# Side-chain swaps in a minibinder for a DUF1877 family protein

The target is a DUF1877 family protein from *Mycetocola manganoxydans*.

Target sequence: MPLSSFMGIRYYAYPVDPELIEHARHTPWDFLSDDPLMDAWGPEAGRPEMLYLDKSWWELQRLLGAVPGETGSPAAELVRGQVREHAMGWYSFVRVLAPDEVSRIAIDLQTVNEGDVRRSLQENGSQFGRRDIEGDVRHVLQYLQDATSFTGEMARTGRGLIYLIG

Starting binder sequence: MDKKKLLKAIKKVFKSISDGLDSSASYDLEQVAKTSNTIEELKEKLKELVEKRPEVKEEMEKQGYDVESLIKEVEKIAKK

Computed backbone of the complex, before any changes:
């Protein structure tokens, strides 16, 4: 995946009530914000309930095994997906997760620690050359904590979610 | 200046820089955007960031900006 082609691609997720899961699968754009980046950067007051992982969806895919040809951990399903290129940019990836899928993800995320993050980033750094990983560890850990909090709340309330990589 | 109007202007200008950065540098730039409530704060935090992160400075320069001109563009948009 060329870095320059995908550097502007970000991850956003929103809750889906359990009775609306099949509706969301049919008409996913009805369940996504018109301006997810403004939601993510906006003040907490008035912000919709959401998960924002910015560009770290790529690192989380490697951490959790959400890459082609790998089963990965149950948490891999939170970030699985491939963004496809076209002449004017890319086709966004959208996916709906049912409450039971979110529950399994939430449980699995609790087992991921700083050591796991560090090892994964070192492996990717080896793939692309040397890097100072301390900044990367810090921001990936923050997004991992955000993912754990969000999926935990969805699990607690019996909700699914819809996510967008785009 | 209205915080919402300022943030909208910051997003418009900073998203282009952020799109050219790797995850780590992009994260730091977004924190500058999210935590700045005034143009003065934004300028101070951006100055600190470009000193800490040469790649942010380089991407800004690639797009034709230094700190002063990037902030001026934010001001211009925020006043529309």
């Amino acid at each position: 995946m060329p870095l320059s082609s995908f550097m502007g691609i970000r991850y956003y997720a929103y809750p889906v009530d359990p009775e609306l899961i099949e509706h969301a699968r049919h008409t996913p754009w009805d369940f996504l914000s018109d301006d997810p980046l403004m939601d993510a950067w906006g003040p907490e007051a008035g912000r919709p309930e959401m998960l924002y992982l910015d560009k770290s969806w790529w690192e989380l895919q490697r951490l959790l095994g959400a890459v082609p040809g790998e089963t990965g951990s149950p948490a891999a399903e939170l970030v699985r997906g491939q963004v496809r290129e076209h002449a004017m940019g890319w086709y966004s990836f959208v996916r709906v997760l049912a409450p039971d899928e979110v529950s399994r993800i939430a449980i699995d995320l609790q087992t991921v620690n700083e050591g796991d993050v560090r090892r994964s980033l070192q492996e990717n750094g080896s793939q692309f050359g040397r890097r100072d990983i301390e900044g990367d560890v810090r921001h990936v850990l923050q997004y991992l904590q955000d993912a754990t909090s969000f999926t935990g709340e969805m699990a607690r309330t019996g909700r699914g979610l819809i996510y967008l990589i785009g | 200046m209205d915080k919402k109007k300022l943030l909208k202007a910051i997003k418009k200008v900073f998203k282009s820089i952020s799109d050219g950065l790797d995850s780590s540098a992009s994260y730091d730039l977004e924190q500058v955007a999210k935590t700045s409530n005034t143009i003065e704060e934004l300028k101070e935090k951006l100055k600190e960031l470009v000193e800490k992160r040469p790649e942010v400075k380089e991407e800004m320069e690639k797009q034709g900006y230094d700190v002063e001109s990037l902030i001026k563009e934010v001001e211009k948009i925020a006043k529309k």

All structures and binding effects described here come from computation, and none has been observed experimentally.

## Trial 1: L7P

The starting design is the first parent, the running best on which each swap is made and judged. Its Leu7, in helix 1, rests against the target's Met38 and Gly42.

With proline here, the modelled interface deteriorates. Pro7 holds no lasting contact, and the binder's Lys11 loses its salt bridge to target Asp35, which pairs with binder Lys12 instead. Binder Phe14 also leaves target Trp41. Proline cannot donate a backbone hydrogen bond, so it probably disturbs the helix that aligns these residues.

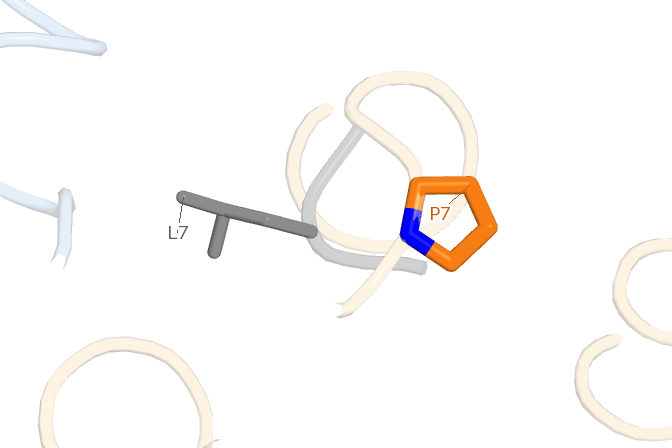
L7P with the old binder laid onto the new pose, the old side chain gray and the new one orange; target residues, blue in close-ups, are too distant to be drawn here. The close-ups each come from a single predicted structure, whose polar contacts are dashed; the discussion ignores those that don't recur across predictions.

## Trial 2: K12E

The parent's Lys12, also in helix 1, has no regular partner on the target.

Reversing its charge is predicted to be tolerated, and the parent stays. Glu12 finds no partner either, which likely explains the indifference.

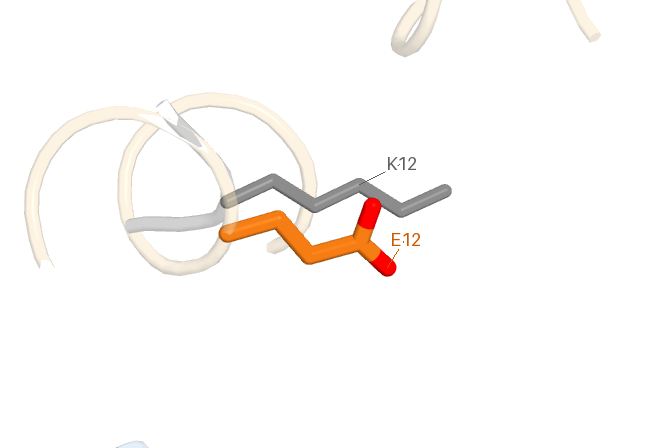
Close-up of K12E, with no target residue near enough to be drawn.

## Trial 3: S24T

Binder Ser24, near the start of helix 2, only grazes the target's Gly135, Asp136 and His139.

Computed binding is about level with threonine, so serine remains. Thr24 leans on His139, but its extra methyl group apparently adds too little to matter.

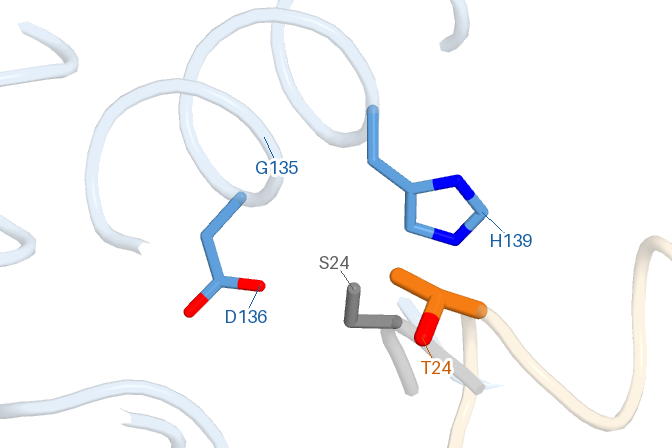
S24T beside target Gly135, Asp136 and His139.

## Trial 4: K4R

Lys4, early in the binder's first helix, just brushes target Met38.

Arginine performs much like the parent in silico and is not adopted. It lies more fully against Met38 and keeps the positive charge, a conservative change at what seems to be the rim of the site.

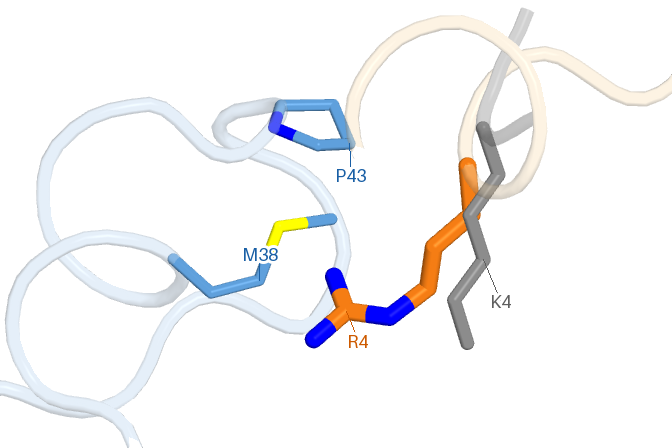
K4R with target Met38 and Pro43.

## Trial 5: K34E

In helix 2, binder Lys34 lies against target Trp41, with the target's similarly positive Arg47 nearby.

The swap is predicted to be severely damaging and is discarded. Glu34 only skims Ala40 and Trp41 and forms no salt bridge with Arg47. Lysine's long hydrocarbon stem and positive tip both suit an aromatic ring, and losing that fit probably outweighs any relief from repulsion.

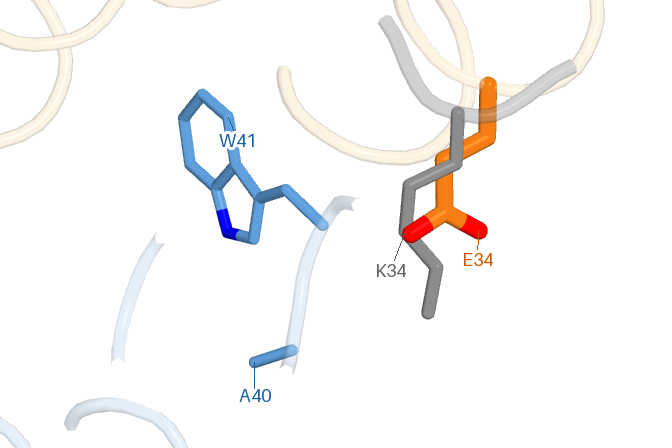
K34E near target Ala40 and Trp41.

## Trial 6: S24Y

This swap puts a large aromatic ring where binder Ser24 lightly touches the target's Gly135, Asp136 and His139.

The modelled interface is neither better nor worse, and the parent stands. Tyr24 reaches target Phe128 and Gly135, while binder Ser18, Ser23 and Tyr27 gain contact with target Trp41, Phe128 and Gln142, respectively. Extra contact alone does not guarantee a predicted gain.

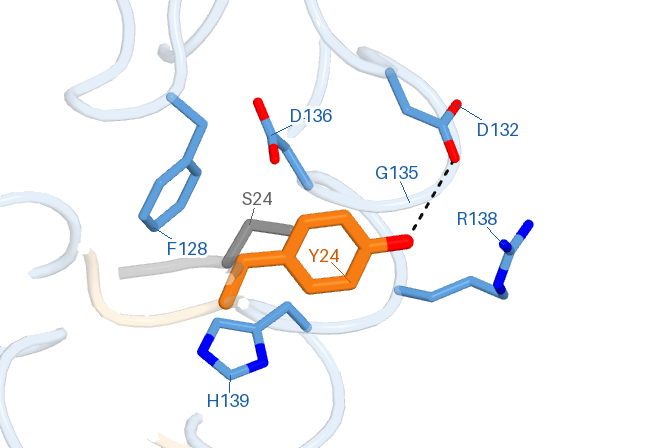
S24Y among target Phe128, Asp132, Gly135, Asp136, Arg138 and His139.

## Trial 7: S26D

Binder Ser26, in helix 2, sits against the target's Lys55.

With aspartate, computed binding goes up, and this design becomes the parent. Asp26 keeps the Lys55 contact, although it also lies near the target's negative Asp54. Attraction to Lys55 and nearby target Arg10 may outweigh that repulsion, but no new salt bridge appears to confirm the idea.

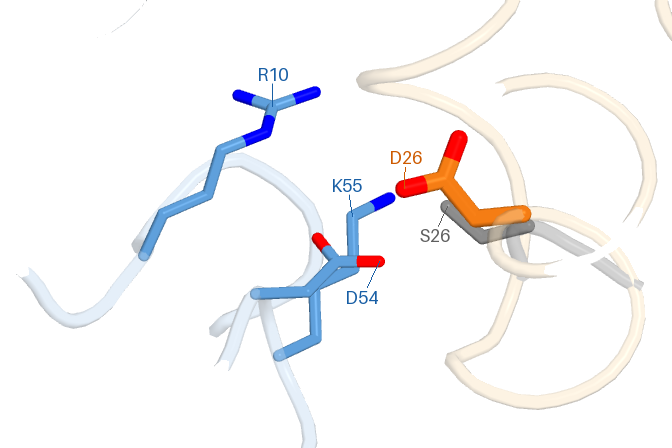
S26D with target Arg10, Asp54 and Lys55.

## Trial 8: K11R

The binder's Lys11, in helix 1, forms a salt bridge with target Asp35 and nestles against Leu37, Met38 and Trp41.

Arginine underperforms in silico, so lysine stays. Arg11 retains the salt bridge and the same neighbors, leaving the decline unexplained by contacts. Its broad, flat tip may fit less comfortably than lysine's compact amine.

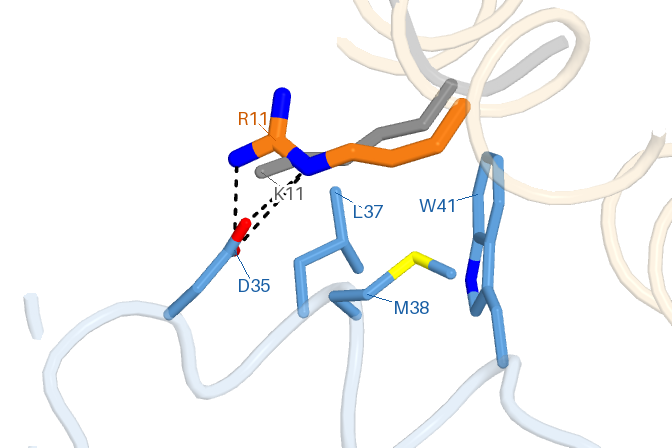
K11R with target Asp35, Leu37, Met38 and Trp41.

## Trial 9: K76E

Lys76, in the binder's fifth helix, makes no persistent contact with the target.

Glutamate is expected neither to help nor to hurt, and is not carried forward. It too stays clear of the target, so its charge probably has little influence on the interface.

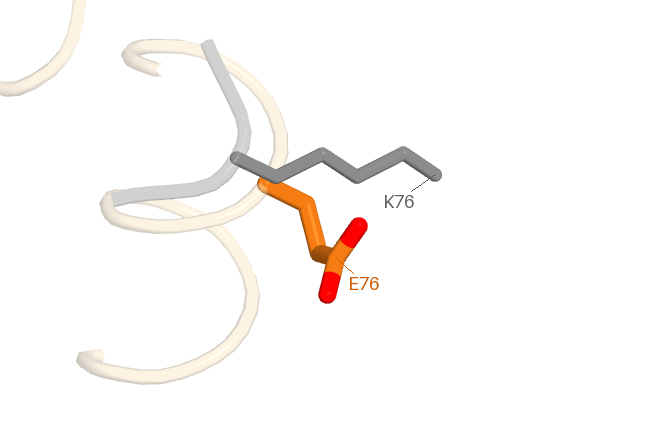
Close-up of K76E, where the target is too far away to be drawn.

## Trial 10: L7W

In the current parent, binder Leu7 touches the target's Met38, Trp41 and Gly42.

Tryptophan is predicted to be tolerated, without displacing the parent. Trp7 lies over Gly42 and Pro43, trading one patch for another. Together with the proline result, this suggests that the position accepts different hydrophobic shapes provided they suit a helix.

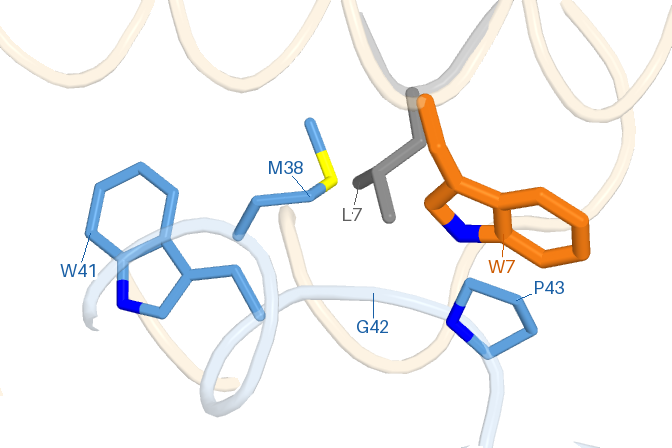
L7W beside target Met38, Trp41, Gly42 and Pro43.

## Trial 11: F14W

Phe14, in the binder's first helix, presses against target Trp41.

The modelled interface deteriorates with the larger ring, and phenylalanine is kept. Trp14 has no stable target contact, and binder Leu7 slips off target Met38. New polar links, from binder Asp19 to target Lys55 and binder Asp26 to target Arg10, do not compensate. Tryptophan is probably too bulky to sit as phenylalanine does.

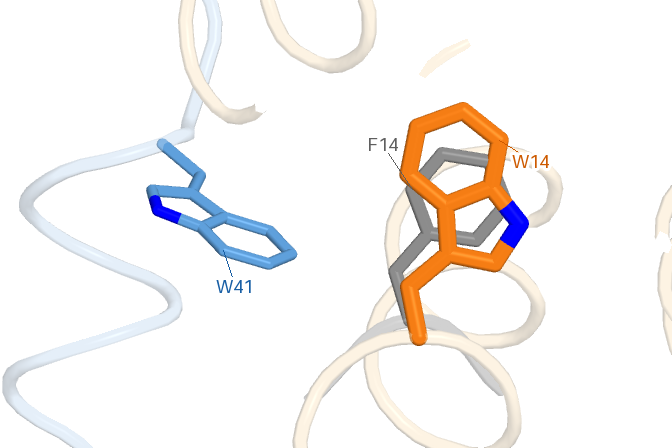
F14W with target Trp41.

## Trial 12: L21F

Binder Leu21, in the loop between helices 1 and 2, makes a backbone hydrogen bond with target Lys55.

Computed binding goes down sharply, and the swap is dropped. Phe21 preserves that bond; binder Ser18 gains a hydrogen bond to Lys55, and binder Glu30 loses its salt bridge to target Arg10. These shifts do not clearly account for so large a fall. The rigid ring may crowd the turn between the helices.

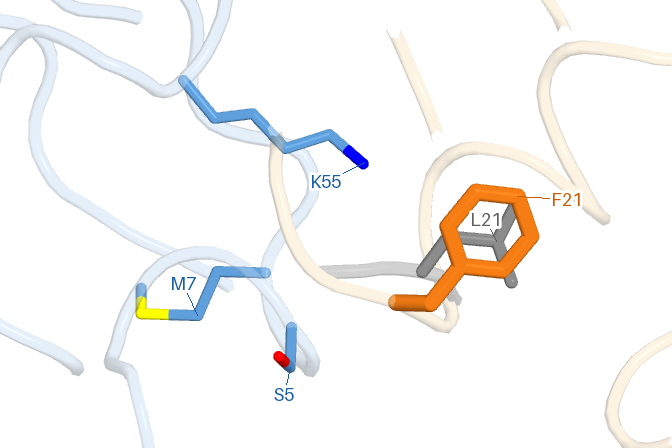
L21F near target Ser5, Met7 and Lys55.

## Trial 13: K11M

Methionine offers a flexible but uncharged replacement for binder Lys11, which pairs with target Asp35 and lies along Leu37, Met38 and Trp41.

This swap is expected to hurt badly, so the parent holds. Met11 keeps the hydrophobic contacts but loses the salt bridge, and binder Leu7 comes away from Trp41. Leaving Asp35 without its polar partner is the likely cost.

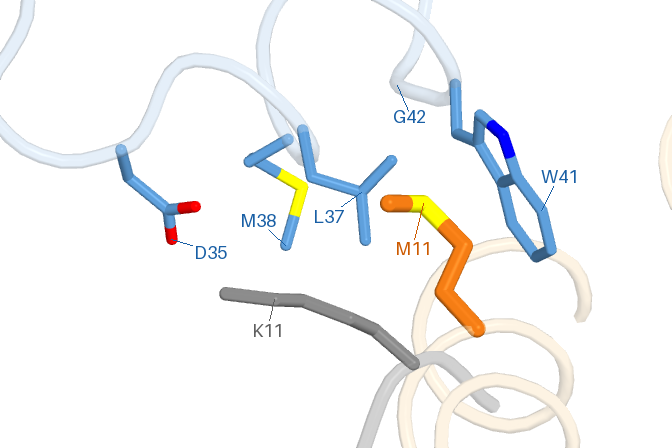
K11M among target Asp35, Leu37, Met38, Trp41 and Gly42.

## Trial 14: K11Y

Tyrosine now replaces the same binder lysine, with its salt bridge to target Asp35 and its contacts with Leu37, Met38 and Trp41.

The design underperforms in silico, though less severely than with methionine, and is set aside. Tyr11 keeps the hydrophobic neighbors and hydrogen-bonds to Asp35. The series suggests that a polar partner for Asp35 limits the damage, while lysine best combines charge and shape.

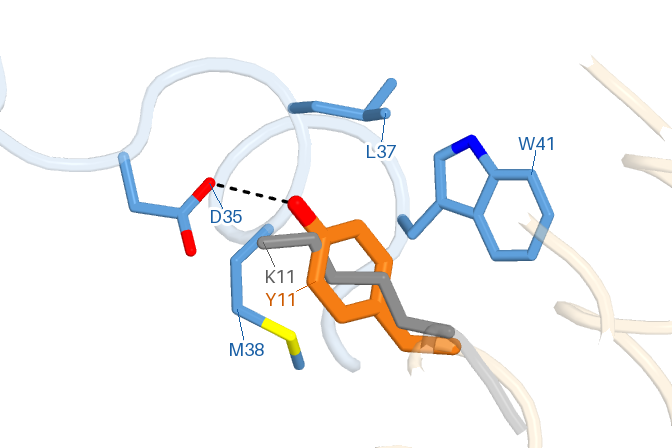
K11Y with target Asp35, Leu37, Met38 and Trp41.

## Trial 15: S24P

Binder Ser24 has only glancing contact with the target's Asp136 and His139 in this parent.

Proline is predicted to be advantageous and joins Asp26 in the new parent. Pro24 settles against target Phe128 and His139. Binder Asp22 gains a hydrogen bond to the backbone of target Gly129, and binder Ser23 hydrogen-bonds to target Ser56 and touches Phe128. The gain comes despite binder Tyr27 leaving target Tyr143 and binder Glu30 losing its salt bridge to target Arg10.

Proline fits well in a helix's first turn, where its missing backbone hydrogen costs little. Since tyrosine also reached Phe128 without benefit, the advantage may come from stiffening the backbone and positioning its neighbors.

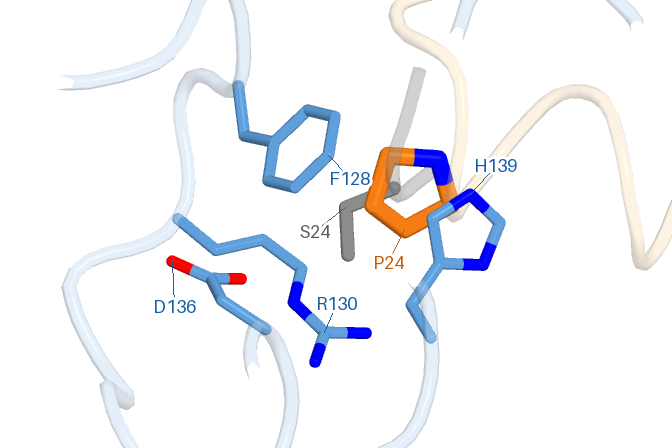
S24P with target Phe128, Arg130, Asp136 and His139.

## Trial 16: P24N

The parent's Pro24, lodged against target Phe128 and His139, is swapped for asparagine.

Computed binding goes down, so proline stays. Asn24 contacts target Gly135, Asp136 and His139, and binder Tyr27 and Glu30 recover their former partners. However, the contacts that binder Asp22 and Ser23 gained with proline vanish, supporting the inference that it organizes this stretch.

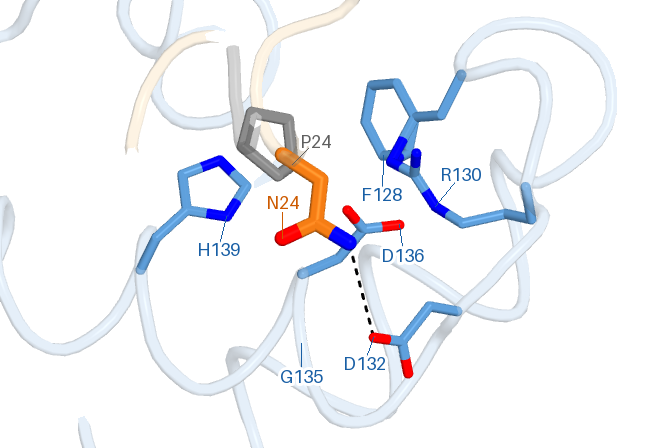
P24N among target Phe128, Arg130, Asp132, Gly135, Asp136 and His139.

## The resulting design

The best design overall carries S24P/S26D. It far outperforms the start in silico, and its interface is modelled with confidence.

Final binder sequence: MDKKKLLKAIKKVFKSISDGLDSPADYDLEQVAKTSNTIEELKEKLKELVEKRPEVKEEMEKQGYDVESLIKEVEKIAKK

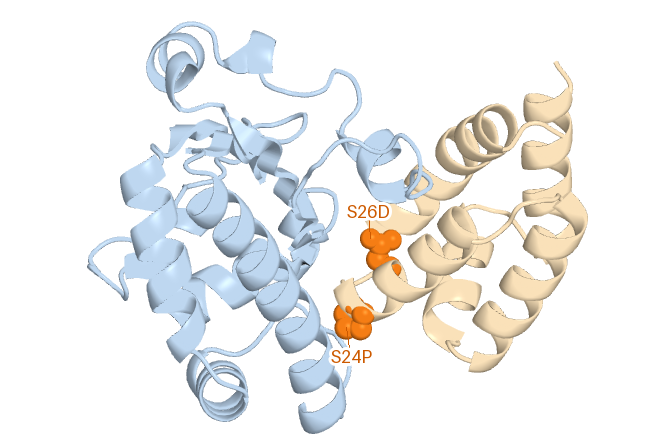
The whole final complex, with the target pale blue, the binder pale orange and the side chains that differ from the start as orange spheres.

## What this target wants

The predictions favor a binder that surrounds target Trp41 with Leu7, Lys11, Phe14, Ser18, Glu30, Ala33 and Lys34. Binder position 11 does best with lysine, which meets both target Asp35 and the adjacent hydrophobic patch. Phenylalanine is preferred at 14 and lysine at 34, while 7 accepts leucine or tryptophan.

Around the binder's turn, they favor leucine at 21, rigid proline at 24 against target Phe128 and His139, and negative aspartate at 26 beside target Lys55. Binder Ser18 and Asp19 engage target Arg10, and binder Asp22, Ser23, Tyr27 and Glu30 supply further hydrogen bonds, though none of these was swapped.

The swaps predicted to hurt most are methionine at 11, phenylalanine at 21 and glutamate at 34. The predictions also argue against proline at 7, arginine or tyrosine at 11, tryptophan at 14, and giving up proline for asparagine at 24. The swaps tried at binder positions 4, 12 and 76 leave computed binding essentially unchanged.